# Minibinder variants against a YlbF family regulator

The target was a YlbF family regulator from Bacillota, possibly a single domain of the protein. Its site was largely helical, with leucine, valine and tyrosine side chains interspersed with glutamates and serines. The binder, an 81-residue miniprotein, met it through helix 1, helix 2 and the loop between them.

Target sequence: MLQIFKALNDNKKKIREFDPVSIQRIKEGAYLTKLTSEAQVAARKCDFFAGNAFDQEVKKYFEDEAKLLRKSAGVLQQYYESITTE

Starting binder: SRMKEAVAELLEIIKKRPPAASGSIAVAATAVIHIIKTVPNPDQKAIRELEDAIEKFKNGEISKKEFKDAVIAVMERVVNN

All structures and changes in binding were predicted by a computational model, and none was measured. Each trial made replacements in the template, meaning the best binder up to that point.

## Helix 1 and its neighbours

Trial 1, L10W in helix 1, scored below the template. The leucine had rested against target S72 and V75, and tryptophan kept both while also reaching L76. The extra contact brought no benefit, perhaps because the bulky ring fitted poorly between the helices.

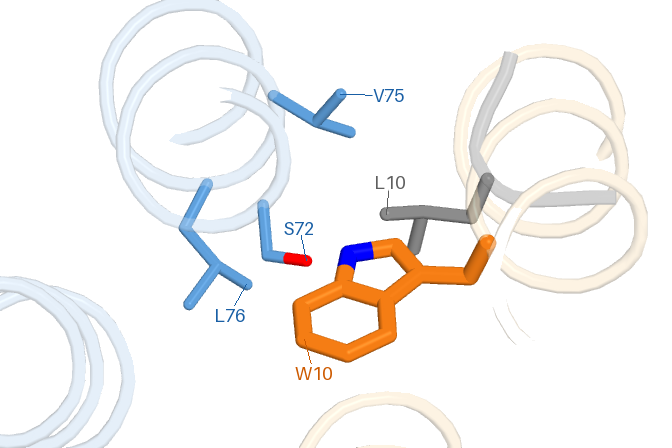
L10W beside target S72, V75 and L76, with the old side chain in gray, the new one in orange and target residues in blue. In every panel, a dashed line is a polar contact in that particular model; the text counts only contacts that most of the models share.

Trial 2, I13Y+S24L+A31L+K37Y, gave a large predicted loss. In helix 1, I13 had lain against target L68 and K71. In helix 2, S24 had hydrogen-bonded to target E65, while A31 and K37 had touched target L76 and E28, respectively. The variant could not be placed reliably. Added bulk and removal of the serine hydroxyl were plausible causes, but could not be separated.

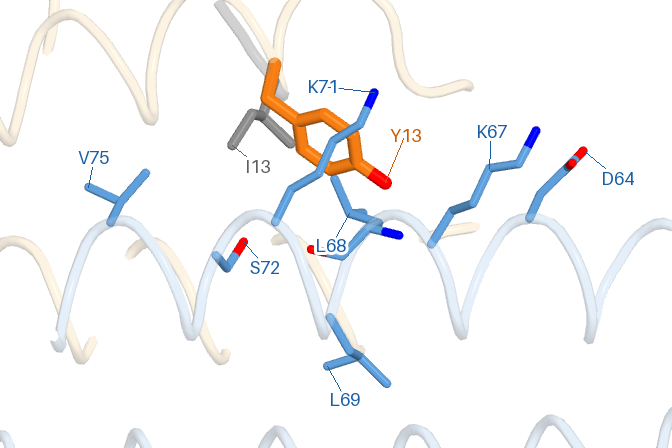
I13Y near target L68, K71 and S72, with the variant laid onto the template's pose.

Trial 3 made R2I+A6L+L10V+R17K across helix 1 and the loop, and was predicted to bind far worse. R2 had formed a salt bridge with target E86 and a hydrogen bond to the backbone of target S82, neither possible for an isoleucine side chain. A6, L10 and R17 had lined the target helix from Y79 to L68. No dependable arrangement emerged, leaving the new contacts unknown.

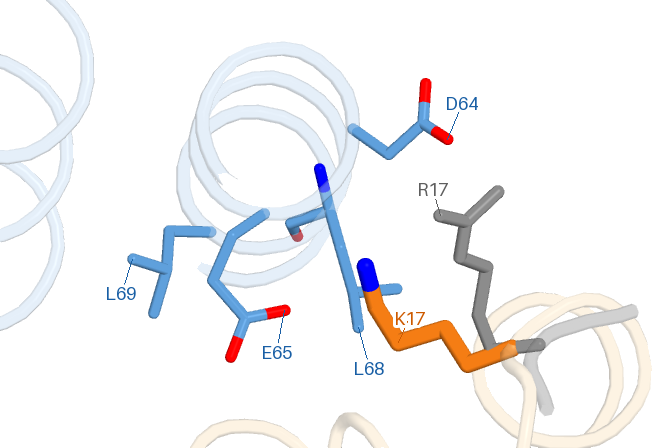
R17K near target D64, E65 and L68, with the variant superimposed on the template's pose.

Trial 4, M3L+L10T+S24W+H34E, was computed to be strongly unfavorable. In helix 1, M3 had only grazed target Y79, and position 10 became smaller and more polar. In helix 2, the side chains that had hydrogen-bonded to target E65 and E28 were both replaced. The new E34 might have repelled target E28, although the complex was too uncertain to show this.

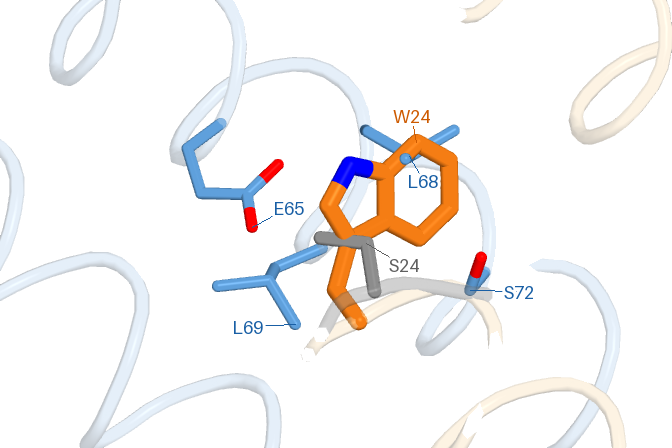
S24W near target E65, L68 and L69, with the variant overlaid on the template's pose.

In trial 5, L10V alone produced a predicted loss. The shorter valine gave up target S72 and scarcely reached V75. Together with trial 1, this suggested that position 10 needed about the reach and shape of leucine.

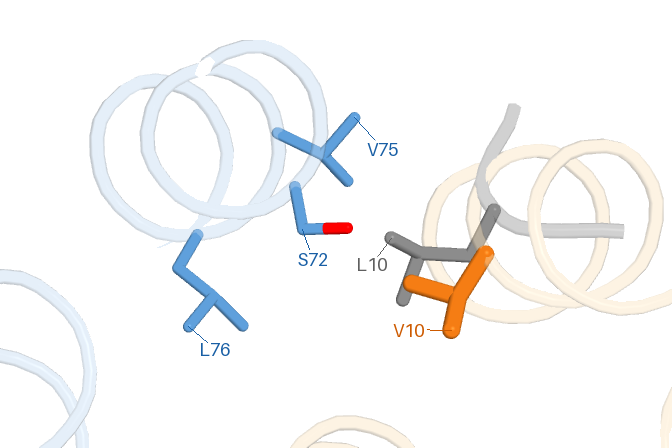
L10V with target S72, V75 and L76.

## Along the two contact helices

Trial 6, K37L in helix 2, scored about level with the template, which was retained. Both side chains lay against target E28. The lysine had formed no salt bridge there, which may explain why its charge was dispensable.

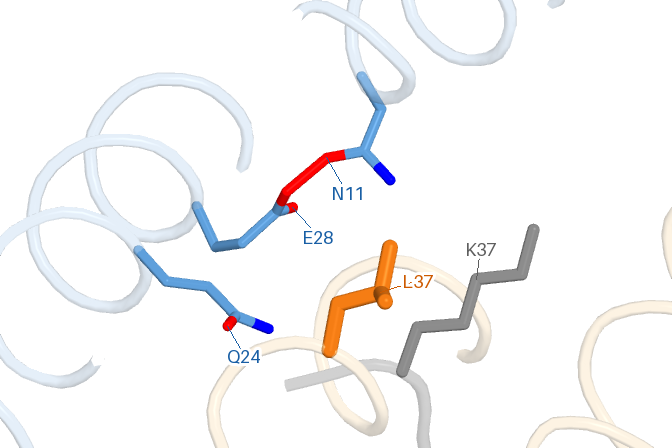
K37L with target N11, Q24 and E28.

I13V in helix 1, trial 7, was computed to be roughly neutral and was not kept. Valine preserved the contacts with target L68 and K71, and binder K16 now touched L68 as well. Losing one carbon appeared tolerable here.

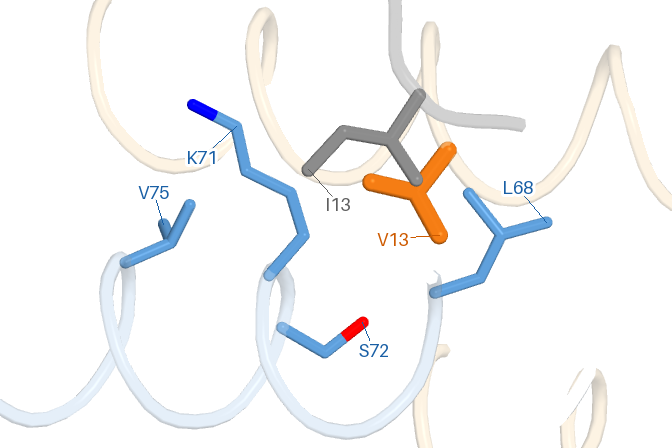
I13V with target L68, K71, S72 and V75.

Trial 8 placed E9F in helix 1 and was inferior by the score. Phenylalanine touched target V75, just as glutamate had, so the contacts did not explain the loss. A rigid, nonpolar ring may have suited the position less than a flexible, charged chain.

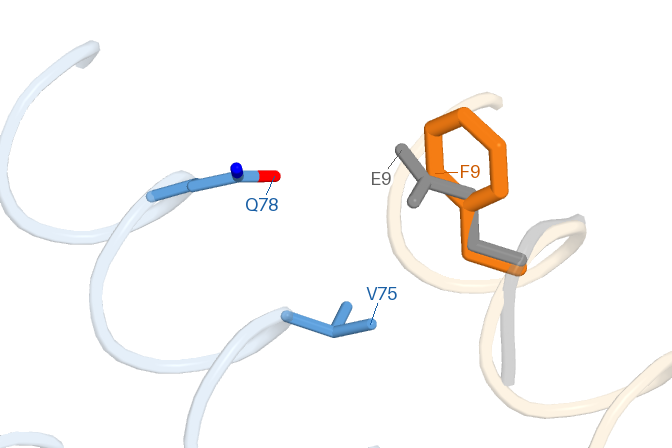
E9F with target V75 and Q78.

Trial 9, H34A in helix 2, was predicted to bind worse. Alanine still touched target Y31 but could not reproduce histidine's hydrogen bond to target E28, the likeliest source of the loss. Compared with trial 6, this suggested that a hydrogen bond to that glutamate mattered more than a nearby positive charge.

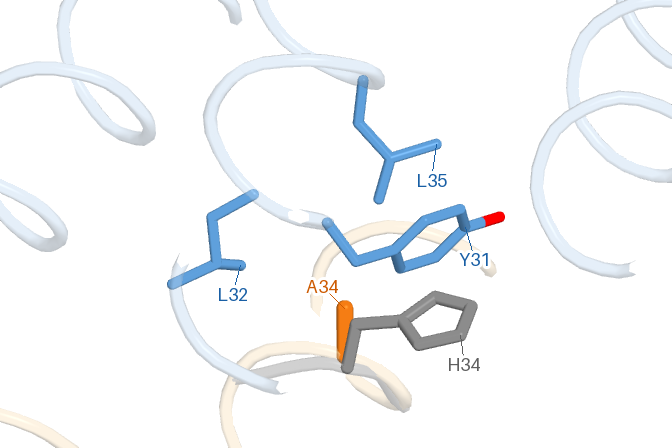
H34A near target Y31, L32 and L35, with the old binder laid onto the new pose.

With T30F in helix 2, trial 10 left predicted binding essentially unchanged, and the template stayed. Threonine and phenylalanine each met only target L35, so the larger ring found no additional partner.

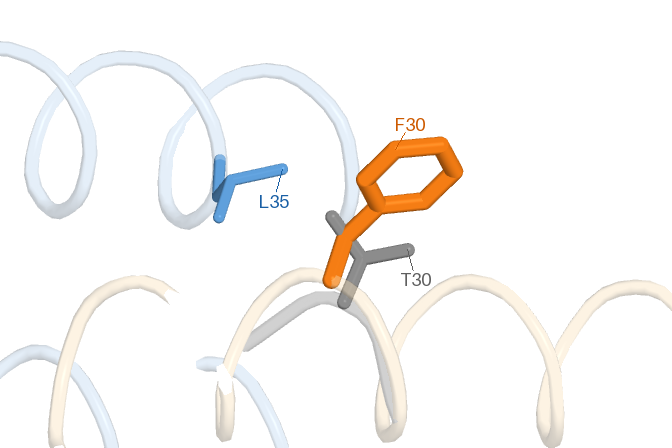
T30F with target L35.

Trial 11 spread R2H+E9M+T30I+A31V over both helices and scored far below the template. R2 had engaged target S82 and E86, while E9, T30 and A31 had met target V75, L35 and L76, respectively. The variant's placement was unresolved. Histidine may have been too short and too weakly charged to stand in for arginine, or valine may have crowded position 31.

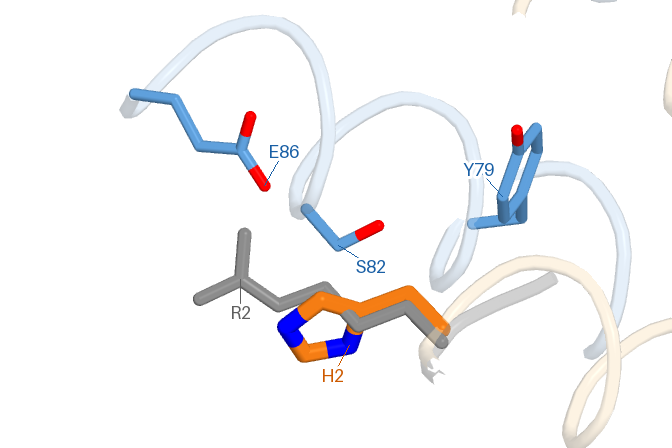
R2H with target Y79, S82 and E86.

## Helix 2 and the loop before it

Trial 12, A28L in helix 2, brought a predicted gain and became the template. Alanine had made no lasting contact, whereas leucine reached target S72, probably filling unused space at the interface. In this design, binder R17 also formed a salt bridge with target E65 and hydrogen bonds to target S72 and the L68 backbone.

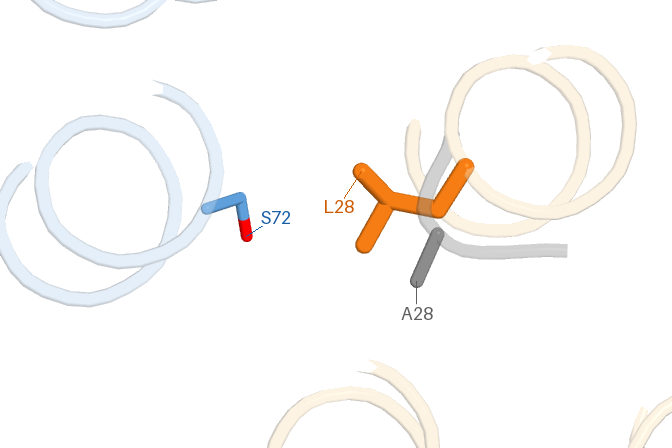
A28L with target S72.

Trial 13, L10M+A21I+L28A+H34W, was far inferior by the score. The binder shifted on the target. M10 lacked the contact with target L76 that L10 made in this template, and A28 no longer reached target S72. W34 touched target E28, Y31 and L35 but made no hydrogen bond to E28. In the loop, I21 gained a backbone hydrogen bond to target Y61. Trials 9 and 12 pointed to positions 34 and 28 as likely contributors to the loss.

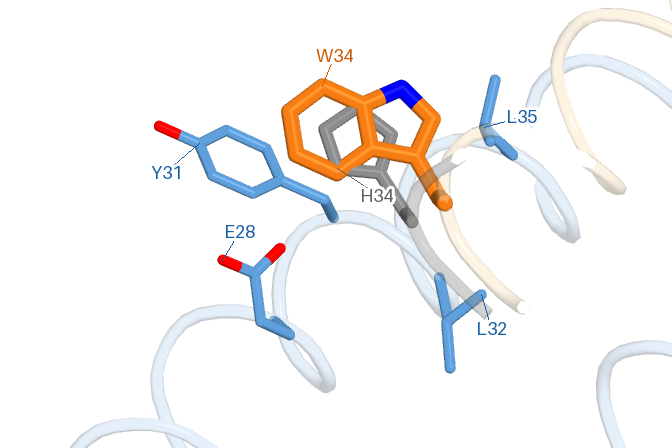
H34W with target E28, Y31, L32 and L35.

Trial 14, K16V+R17I+L28H+T30I, scored above the template, and all four replacements were carried forward. At the end of helix 1, V16 kept the contact with target L68 while removing a positive charge close to target K71. In the loop, I17 surrendered arginine's salt bridge and hydrogen bonds, only brushing target E65 and L68. In helix 2, H28 stayed against target S72 and added a hydrogen bond to it, while I30 remained on target L35. Binder A21 also gained a backbone hydrogen bond to target Y61. Reduced repulsion and the new bonds may have outweighed the lost arginine contacts, but no replacement was tested alone.

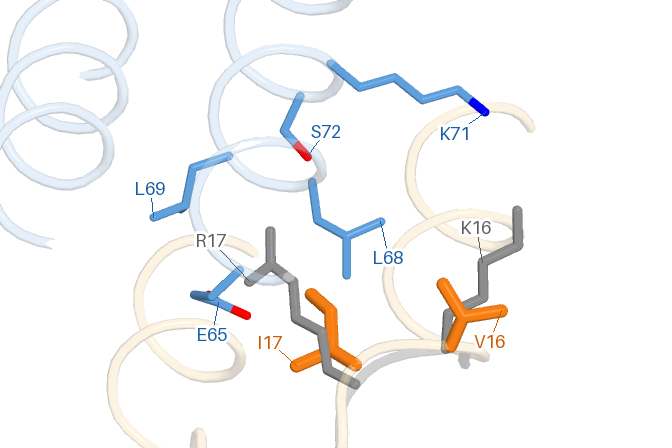
R17I and K16V with target E65, L68, K71 and S72.

Trial 15, V16W, made no appreciable difference to the score, so valine stayed. Either residue contacted only target L68, suggesting that extra bulk had little to offer at this end of helix 1.

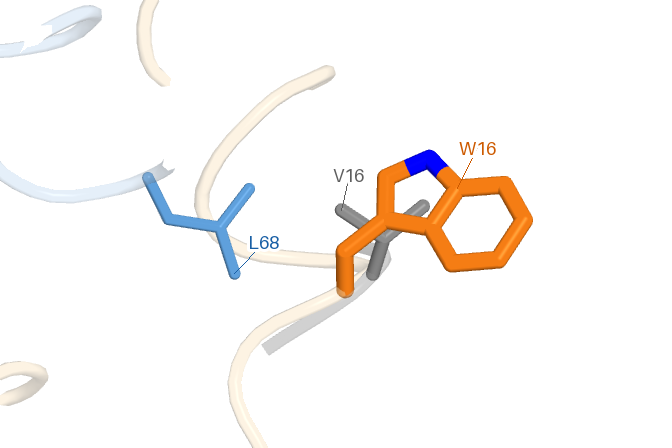
V16W with target L68.

Trial 16, V27L in helix 2, was computed to be favorable and gave the next template. Valine had had no consistent partner, whereas leucine extended to target E38 and A39. Its additional carbon probably let it cover the alanine methyl group and the nonpolar stem of the glutamate.

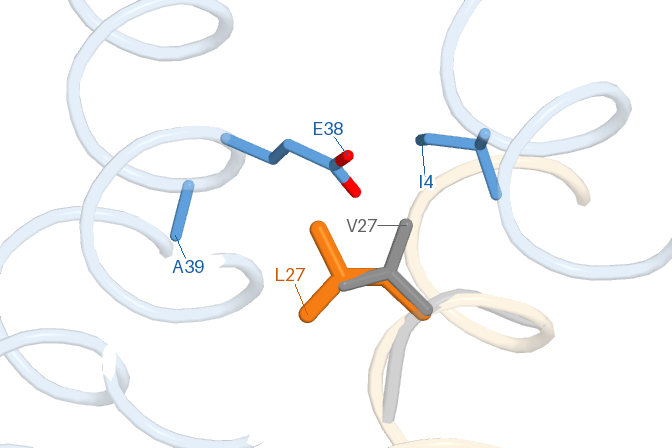
V27L near target I4, E38 and A39, with the old binder laid onto the new pose.

Trial 17, R2N+A21Y+T38V+I54F, ended in a large predicted loss. N2 touched target Y79 in place of arginine's bonds to S82 and E86. In helix 2, V38 contacted target R25, E28, Y79 and I83 but lacked the hydroxyl that had hydrogen-bonded to Y79. In the loop, Y21 met target C46 and E65 and lost the backbone bond to Y61. Position 54, in helix 3, had no stable target contact either way. The new packing seemed a poor trade for these polar bonds, though the individual costs were unknown.

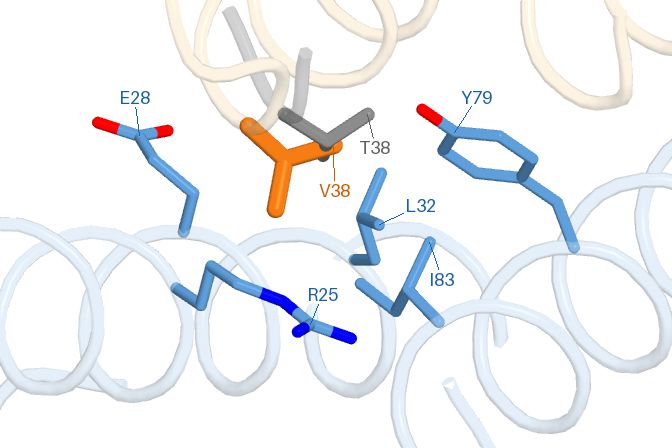
T38V with target R25, E28, Y79 and I83.

## The whole interface

The best design came from trial 16. It differed from the start by K16V+R17I+V27L+A28H+T30I and was predicted to bind far better.

Final binder: SRMKEAVAELLEIIKVIPPAASGSIALHAIAVIHIIKTVPNPDQKAIRELEDAIEKFKNGEISKKEFKDAVIAVMERVVNN

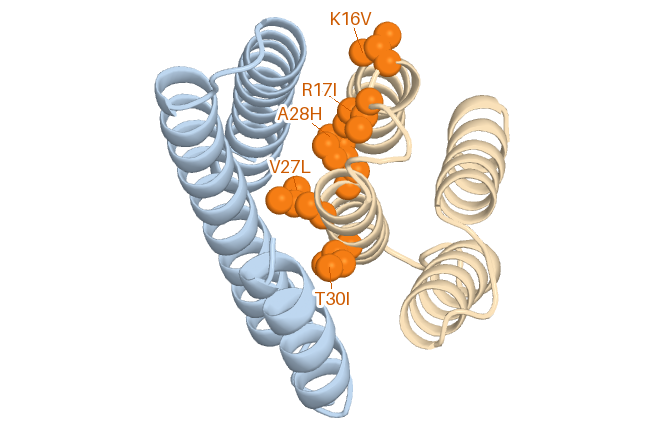
The final complex, with the target in pale blue, the binder in pale orange and side chains that differ from the start as orange spheres.

The predictions favored nonpolar side chains of the right reach: leucine at binder position 10 against target S72 and V75, and leucine at 27 against target E38 and A39. Position 28 scored better when it reached target S72, either with leucine or, alongside other replacements, with a hydrogen-bonding histidine.

Around this packing, the favored designs kept binder R2 paired with target S82 and E86, S24 with target E65, H34 with target E28, and T38 with target Y79. Of these, only H34 was tested alone. Binder positions 13, 16, 30 and 37 each tolerated a different nonpolar side chain, and the best design carried no positive charge at 16, beside target K71.

The predictions argued against tryptophan or valine at 10, phenylalanine at 9 and alanine at 28 or 34. They also disfavored every combination that replaced R2 or S24 or enlarged A31.